The binder covered a patch of a bacterial YgiT-type zinc finger domain-containing protein that ran from a loop near the N-terminus, across several strands, to one face of a helix. The structures and outcomes described here were all computed, with no measurement of affinity behind them.

Target sequence: MSTAIDRCDLCSGELVPGKTTLEIWREEQLVVIRDVPADVCVQCNEAYISSGVSERLDHFLIENEGHPPEQYLSVPQYSASQAMGES

Starting design, a 93-residue minibinder: SIIELLERMVELVKKASGFEKFRAHQILKNIAREIIRLPKLSEEDKERARELLREILAAGNYGPDDPEKNKGFDPELFDELARRARRRIAELQ

Here is the predicted structure of the unmutated complex.
């Protein structure tokens, strides 16, 4: 049994168990999955999702396309042209 | 080599879009981390794997699926390369 501190592969900050939110495009829709288990770096905030969790999410997204979500979010969307004032 | 396998997978994923790209990036992220953590890998190869991991992580919103772009992405080849990479990692433990 190990008590060694896991470290971020890029910045060497401590990795701690946490949660992350994923925003995934499926066709023309944005799907948001909250509370995904991840190791989160306390220094750079990068979240690392295990292969097992990734596989379960992949299965869910493929097999549950018709499953109703808990809620729908209203998300404003802008184009770069609008933001930069192009005409 | 294991770095060449990782490089090939990264190049393949550049042809992907949407969900396929997201899925492939998660696989690549995990493989790159395992490579960086190999105890006998040279520091040069570890730094190359870190560069590739940074490239994978810099991808943000993958955008919607683009079926025309995805025609250039072969998911079966990508999965075969990933299996090869994981086998090679196990050999190098």
């Amino acid at each position: 049994m190990s008590t060694a501190i896991d470290r971020c592969d890029l910045c060497s900050g401590e990795l701690v168990p946490g949660k992350t939110t994923l925003e995934i495009w499926r066709e023309e829709q944005l799907v948001v999955i909250r509370d995904v288990p991840a190791d989160v770096c306390v220094q750079c905030n990068e979240a690392y999702i295990s292969s097992g969790v990734s596989e379960r999410l992949d299965h869910f997204l493929i097999e549950n396309e018709g499953h109703p979500p808990e809620q729908y979010l209203s998300v404003p969307q802008y184009s770069a042209s609008q933001a930069m004032g192009e005409s | 080599s294991i770095i060449e396998l990782l490089e090939r997978m990264v190049e393949l994923v550049k042809k992907a879009s949407g969900f396929e790209k997201f899925r492939a990036h998660q696989i690549l992220k995990n493989i790159a981390r395992e490579i960086i953590r190999l105890p006998k890998l040279s520091e040069e190869d570890k730094e190359r794997a870190r560069e590739l991991l940074r490239e994978i992580l810099a991808a943000g919103n993958y955008g919607p699926d683009d079926p025309e772009k995805n025609k250039g992405f072969d998911p079966e080849l990508f999965d075969e390369l990933a299996r090869r990479a994981r086998r090679r990692i196990a050999e190098l433990q």

The binder presented its second and third helices and the loop after them. Each variant was built on, and compared with, the current lead, initially the starting design.

The first variant carried p.Asp65Tyr in the binder loop, where the aspartate had rested against target Glu27 and hydrogen-bonded to its backbone. The calculation was indifferent, and the mutation was not kept. Tyr65 also lay against Glu27, with a hydrogen bond between the main chains, which suggested little need for the carboxylate.

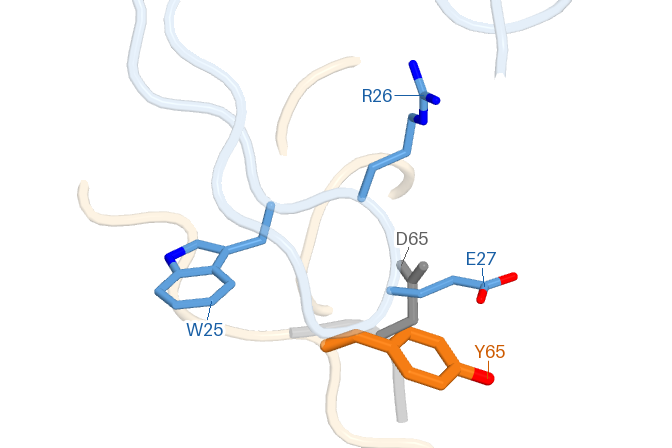
Binder p.Asp65Tyr beside target Trp25, Arg26 and Glu27, with the old side chain gray, the new one orange and target residues blue. Here and below, any dashes link polar atoms that lie close in one sampled model; the text counts only contacts that most of the models share.

In helix 2, p.Phe19Arg replaced a ring that had touched target Arg26, Asp58 and Leu61. It was neither favored nor disfavored, so the current lead stood. Arg19 formed a salt bridge with target Asp58 and contacted Leu61 and Ile62, perhaps an even trade for the aromatic packing.

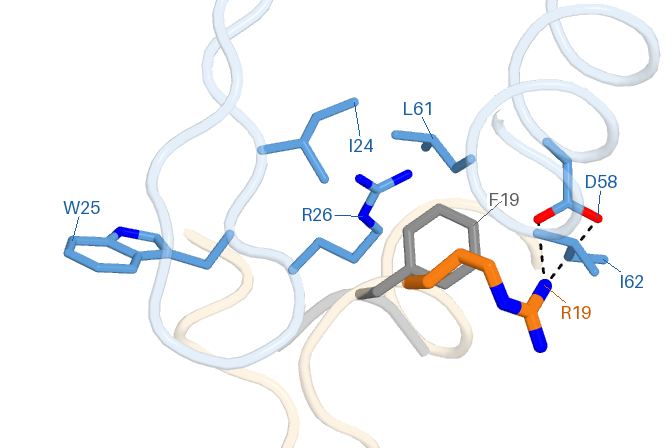
Binder p.Phe19Arg among target Arg26, Asp58, Leu61 and Ile62.

The next variant combined p.Lys29Trp with p.Arg86His. Lys29, in helix 2, had paired with target Glu46, hydrogen-bonded to the Ala47 backbone and lain against Tyr48, while Arg86, in helix 4, only grazed target Ser51. The calculation strongly disfavored the pair. No reliable pose emerged. Loss of the lysine's polar contacts seemed the likelier cause, although neither mutation was tested alone.

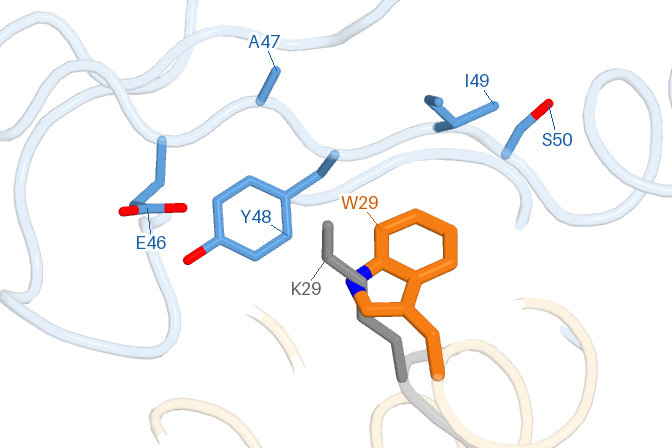
Binder p.Lys29Trp near target Glu46, Ala47 and Tyr48.

Two glutamates came in with p.Arg33Glu and p.Leu57Glu. Arg33, in helix 2, had formed a salt bridge with target Asp9 and leaned on Tyr48; Leu57, in helix 3, had touched target Leu10 and Glu46. This variant was disfavored. Its placement was uncertain, but either new carboxylate could have been repelled by the acid facing it.

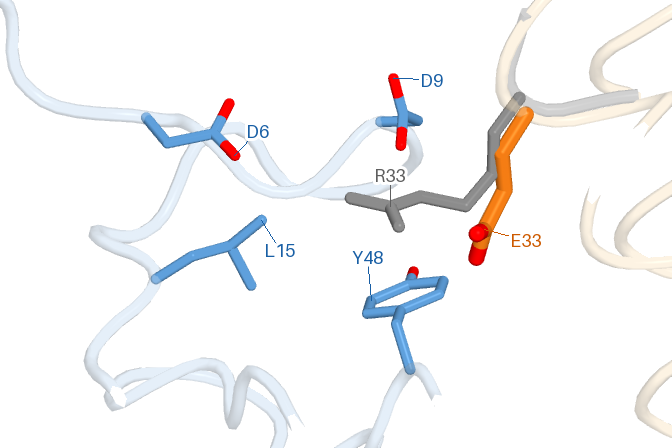
Binder p.Arg33Glu, laid onto the earlier design's pose, near target Asp6, Asp9 and Tyr48.

On its own, p.Arg33His changed the same partner of target Asp9 and Tyr48. The calculation disfavored it and could not settle on a binding mode. Histidine, shorter and mostly neutral, probably could not maintain the salt bridge.

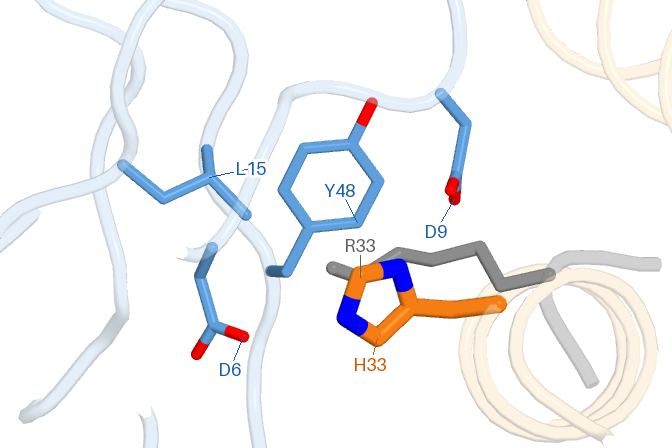
Binder p.Arg33His with target Asp6, Asp9, Leu15 and Tyr48.

Another variant joined p.Asn30Ala to p.Pro64Leu. Asn30, in helix 2, had hydrogen-bonded to the backbone of target Ile49, and Pro64, in the loop, had sat against target Trp25. Together the mutations were strongly disfavored. With no dependable complex to inspect, their effects could not be separated, though an alanine side chain cannot form that hydrogen bond.

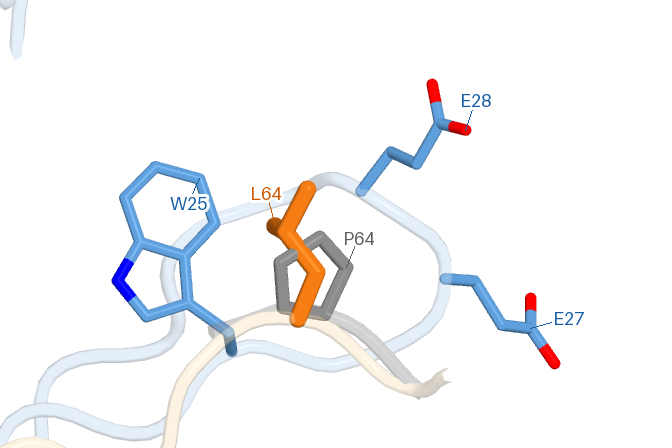
Binder p.Pro64Leu beside target Trp25, Glu27 and Glu28.

With p.Asn30Ser, the amide that had reached target Ile49 became a hydroxyl. This too was strongly disfavored by the calculation, and the pose was unresolved. Serine may have been too short to reach the target backbone, so polarity alone apparently did not suffice.

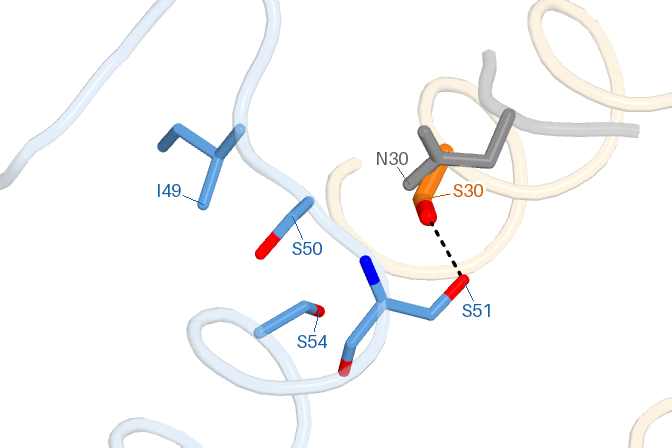
Binder p.Asn30Ser near target Ile49, Ser50, Ser51 and Ser54.

Farther along helix 2, p.Arg37Asp replaced an arginine that had bridged target Asp6 and Asp9 and hydrogen-bonded to the Arg7 backbone. The calculation strongly disfavored it. No trustworthy contacts could be read, but a negative charge beside two aspartates presumably turned attraction into repulsion.

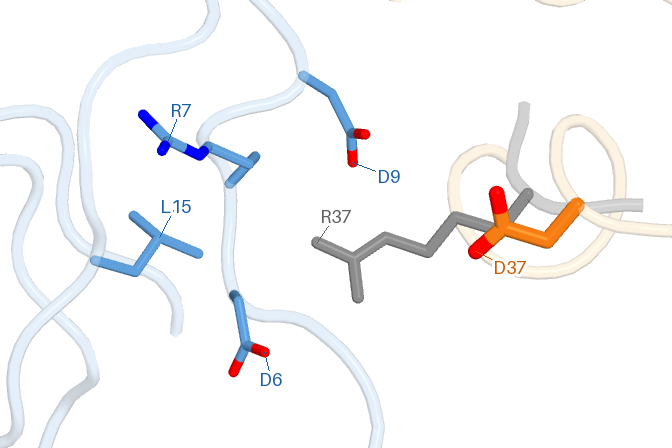
Binder p.Arg37Asp facing target Asp6, Arg7 and Asp9.

In helix 3, p.Leu57Val shortened the side chain lying against target Leu10 and Glu46. It was favored by the calculation and became the current lead. Valine kept both partners, while binder Arg50 lost its contacts with target Asp9 and Leu10, and binder Phe19 lost touch with target Asp58. The contacts did not explain the gain.

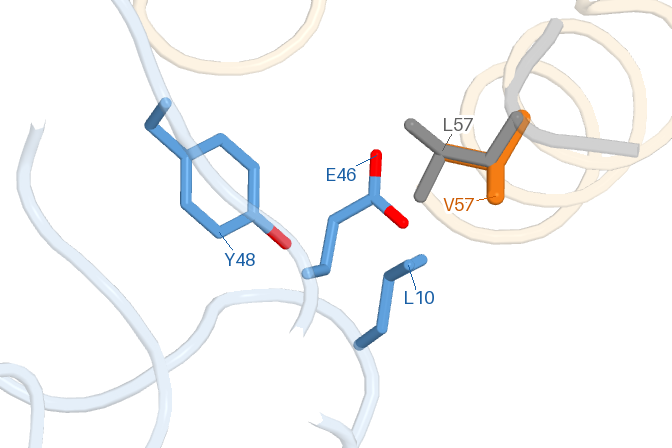
Binder p.Leu57Val beside target Leu10, Glu46 and Tyr48.

The pair p.Asn30Tyr and p.Arg37Val altered the residues that had engaged the target's Ile49 backbone and its Asp6 to Asp9 loop, respectively. The result was strongly disfavored, with no credible docking. Crowding by tyrosine, loss of the arginine's charge, or both could have been responsible.

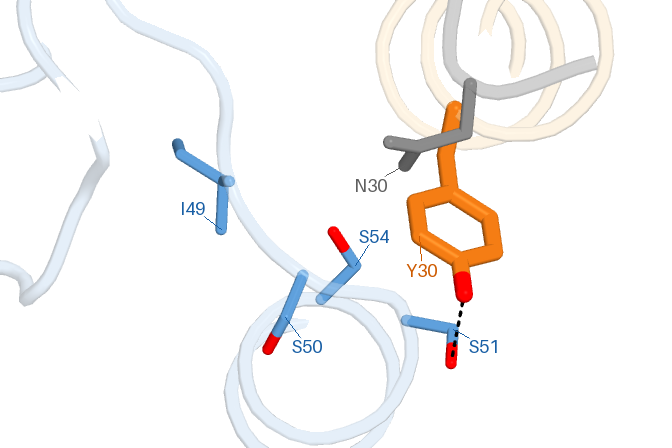
Binder p.Asn30Tyr near target Ile49, Ser50, Ser51 and Ser54.

Back in the loop, p.Pro64Val replaced a proline that, in the current lead, only brushed target Trp25. The calculation showed no real preference, and proline stayed. Val64 met Trp25 more fully and binder Asp65 gained contact with target Arg26, but that extra packing apparently counted for little.

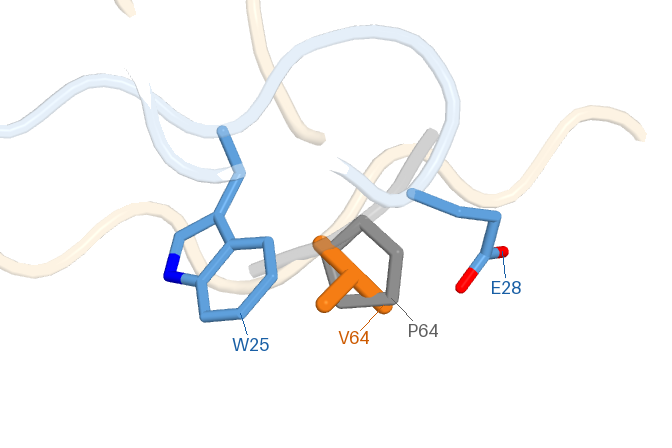
Binder p.Pro64Val with target Trp25 and Glu28.

Next, p.Phe19Val came together with p.Arg54Leu. Phe19 had been touching target Arg26, Leu61 and Ile62, and Arg54, in helix 3, target Leu10. The calculation favored this variant, and both mutations joined Val57 in the current lead. Val19 kept Arg26 and Leu61, whereas Leu54 only skimmed Leu10. Binder Phe22 gained target Leu57 and Leu61, and binder Gln26 reached target Ser54. A smaller residue at position 19 may have let helix 2 settle against the target helix, but neither mutation could be credited alone.

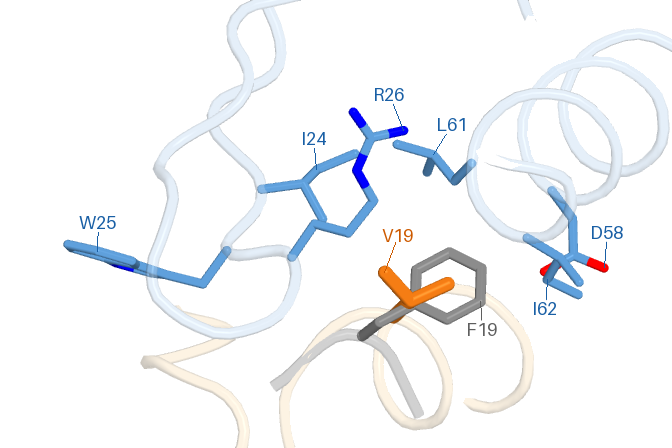
Binder p.Phe19Val among target Ile24, Arg26, Leu61 and Ile62.

On this background, p.Arg33His again removed the arginine lying against target Asp9 and Tyr48. This time it was strongly disfavored. The binder could not be placed with confidence, consistent once more with a need for the salt bridge.

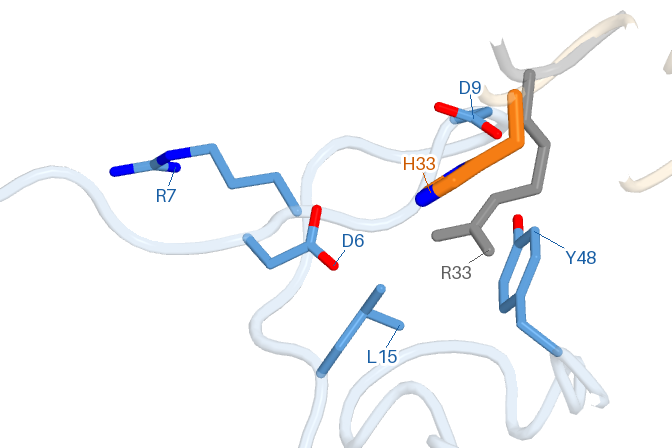
Binder p.Arg33His near target Asp6, Arg7, Asp9 and Tyr48.

With p.Arg33Lys, the side chain facing target Asp9 and Tyr48 ended in an amine instead. The calculation strongly disfavored it and gave no clear pose. Since the positive charge was retained, the site seemed to require the reach or the flat, hydrogen-bonding guanidinium of arginine.

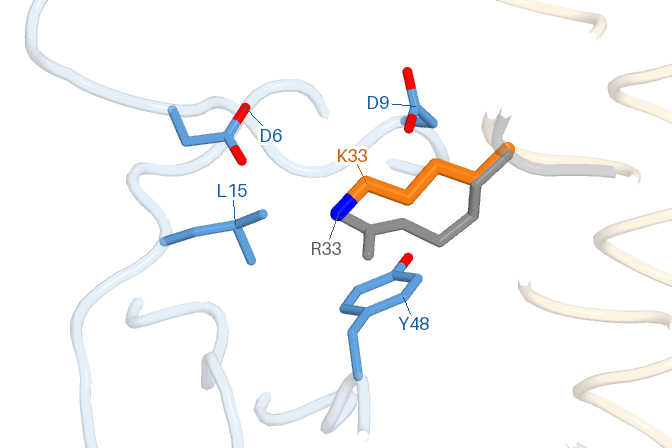
Binder p.Arg33Lys with target Asp6, Asp9, Leu15 and Tyr48.

The combination of p.Lys29Gly and p.Arg33Val changed both basic residues lying on target Tyr48, the respective partners of target Glu46 and Asp9. It was strongly disfavored, leaving no convincing complex. Neither replacement could form a salt bridge, and glycine may also have loosened the helix.

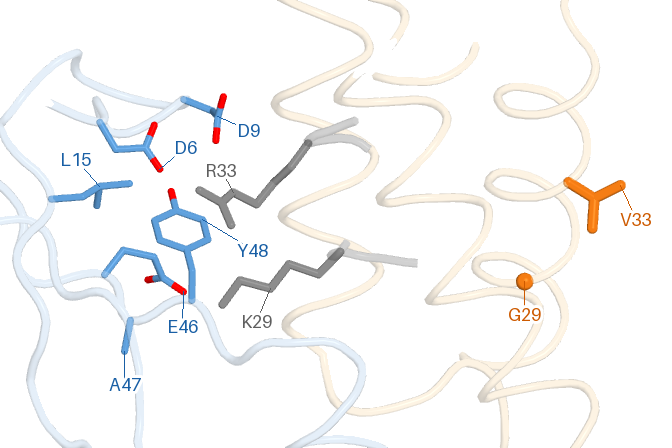
Binder p.Arg33Val and p.Lys29Gly, laid onto the earlier design's pose, near target Asp9, Glu46, Ala47 and Tyr48.

Just before helix 2, p.Gly18Ile added a side chain to a loop residue in marginal contact with target Trp25. The calculation disfavored it. Ile18 made no better contact, while binder Val19 lost target Leu61 and binder Asp65 lost its hydrogen bond to target Glu27. The branched residue may have strained the turn and shifted this end of the interface.

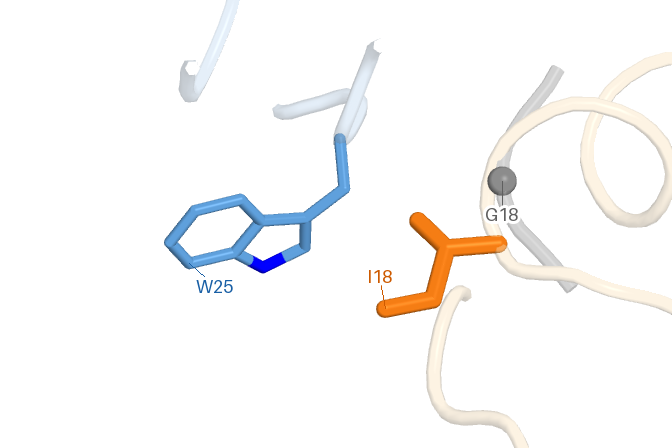
Binder p.Gly18Ile beside target Trp25.

With p.Asp65Pro, proline replaced the loop aspartate that had touched target Glu27 and bonded to its backbone. This variant was strongly favored by the calculation and became the current lead. Pro65 had no persistent target contact, but binder Tyr62 gained a main-chain hydrogen bond with target Trp25. Proline plausibly held the loop in a shape suited to pairing with that strand, a constraint neither aspartate nor tyrosine would impose.

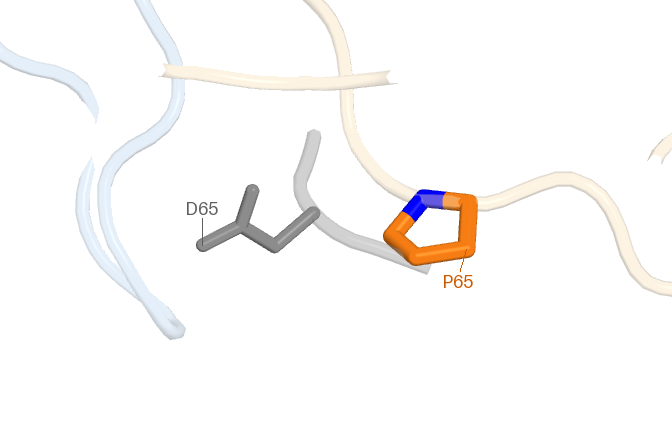
Binder p.Asp65Pro, with the old binder laid onto the new pose and no target residue near enough to draw.

That variant, carrying p.Phe19Val, p.Arg54Leu, p.Leu57Val and p.Asp65Pro, was the best overall. It was strongly favored over the start, and its interface was predicted with confidence.

Final design: SIIELLERMVELVKKASGVEKFRAHQILKNIAREIIRLPKLSEEDKERARELLLEIVAAGNYGPPDPEKNKGFDPELFDELARRARRRIAELQ

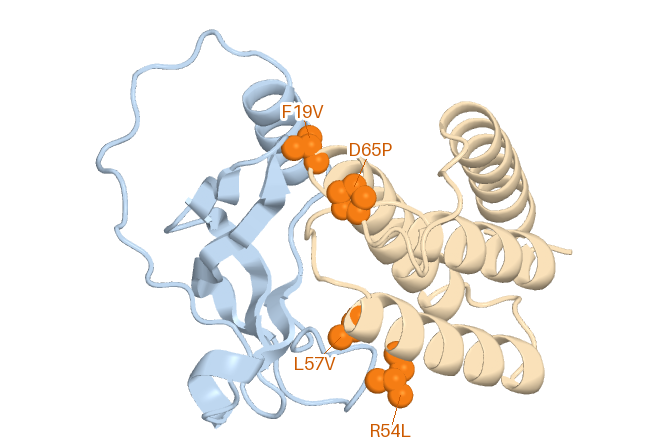
The final complex, with the target pale blue, the binder pale orange and side chains that differ from the start as orange spheres.

Against this target, the predictions favored a basic face on binder helix 2: Arg33 against target Asp9 and Tyr48, Arg37 between target Asp6 and Asp9, and probably Lys29 at target Glu46, though that lysine was only changed in pairs. They also favored keeping binder Asn30, even though its bond to target Ile49 was not evident in the final model.

Around that polar center, the preferred design used nonpolar side chains. Binder Phe22 lay on target Leu22, Ile24, Leu57 and Leu61, with the small Val19 nearby, while binder Leu53, Leu54 and Val57 gathered around target Leu10. In the binder loops, the predictions favored glycine at 18 and proline at 65, with the main chains of Val19 and Tyr62 bonded to target Trp25. They argued against acids facing the target's acidic loop, substitutes for binder Arg33 (even lysine), a shorter side chain at binder position 30, and bulk at position 18.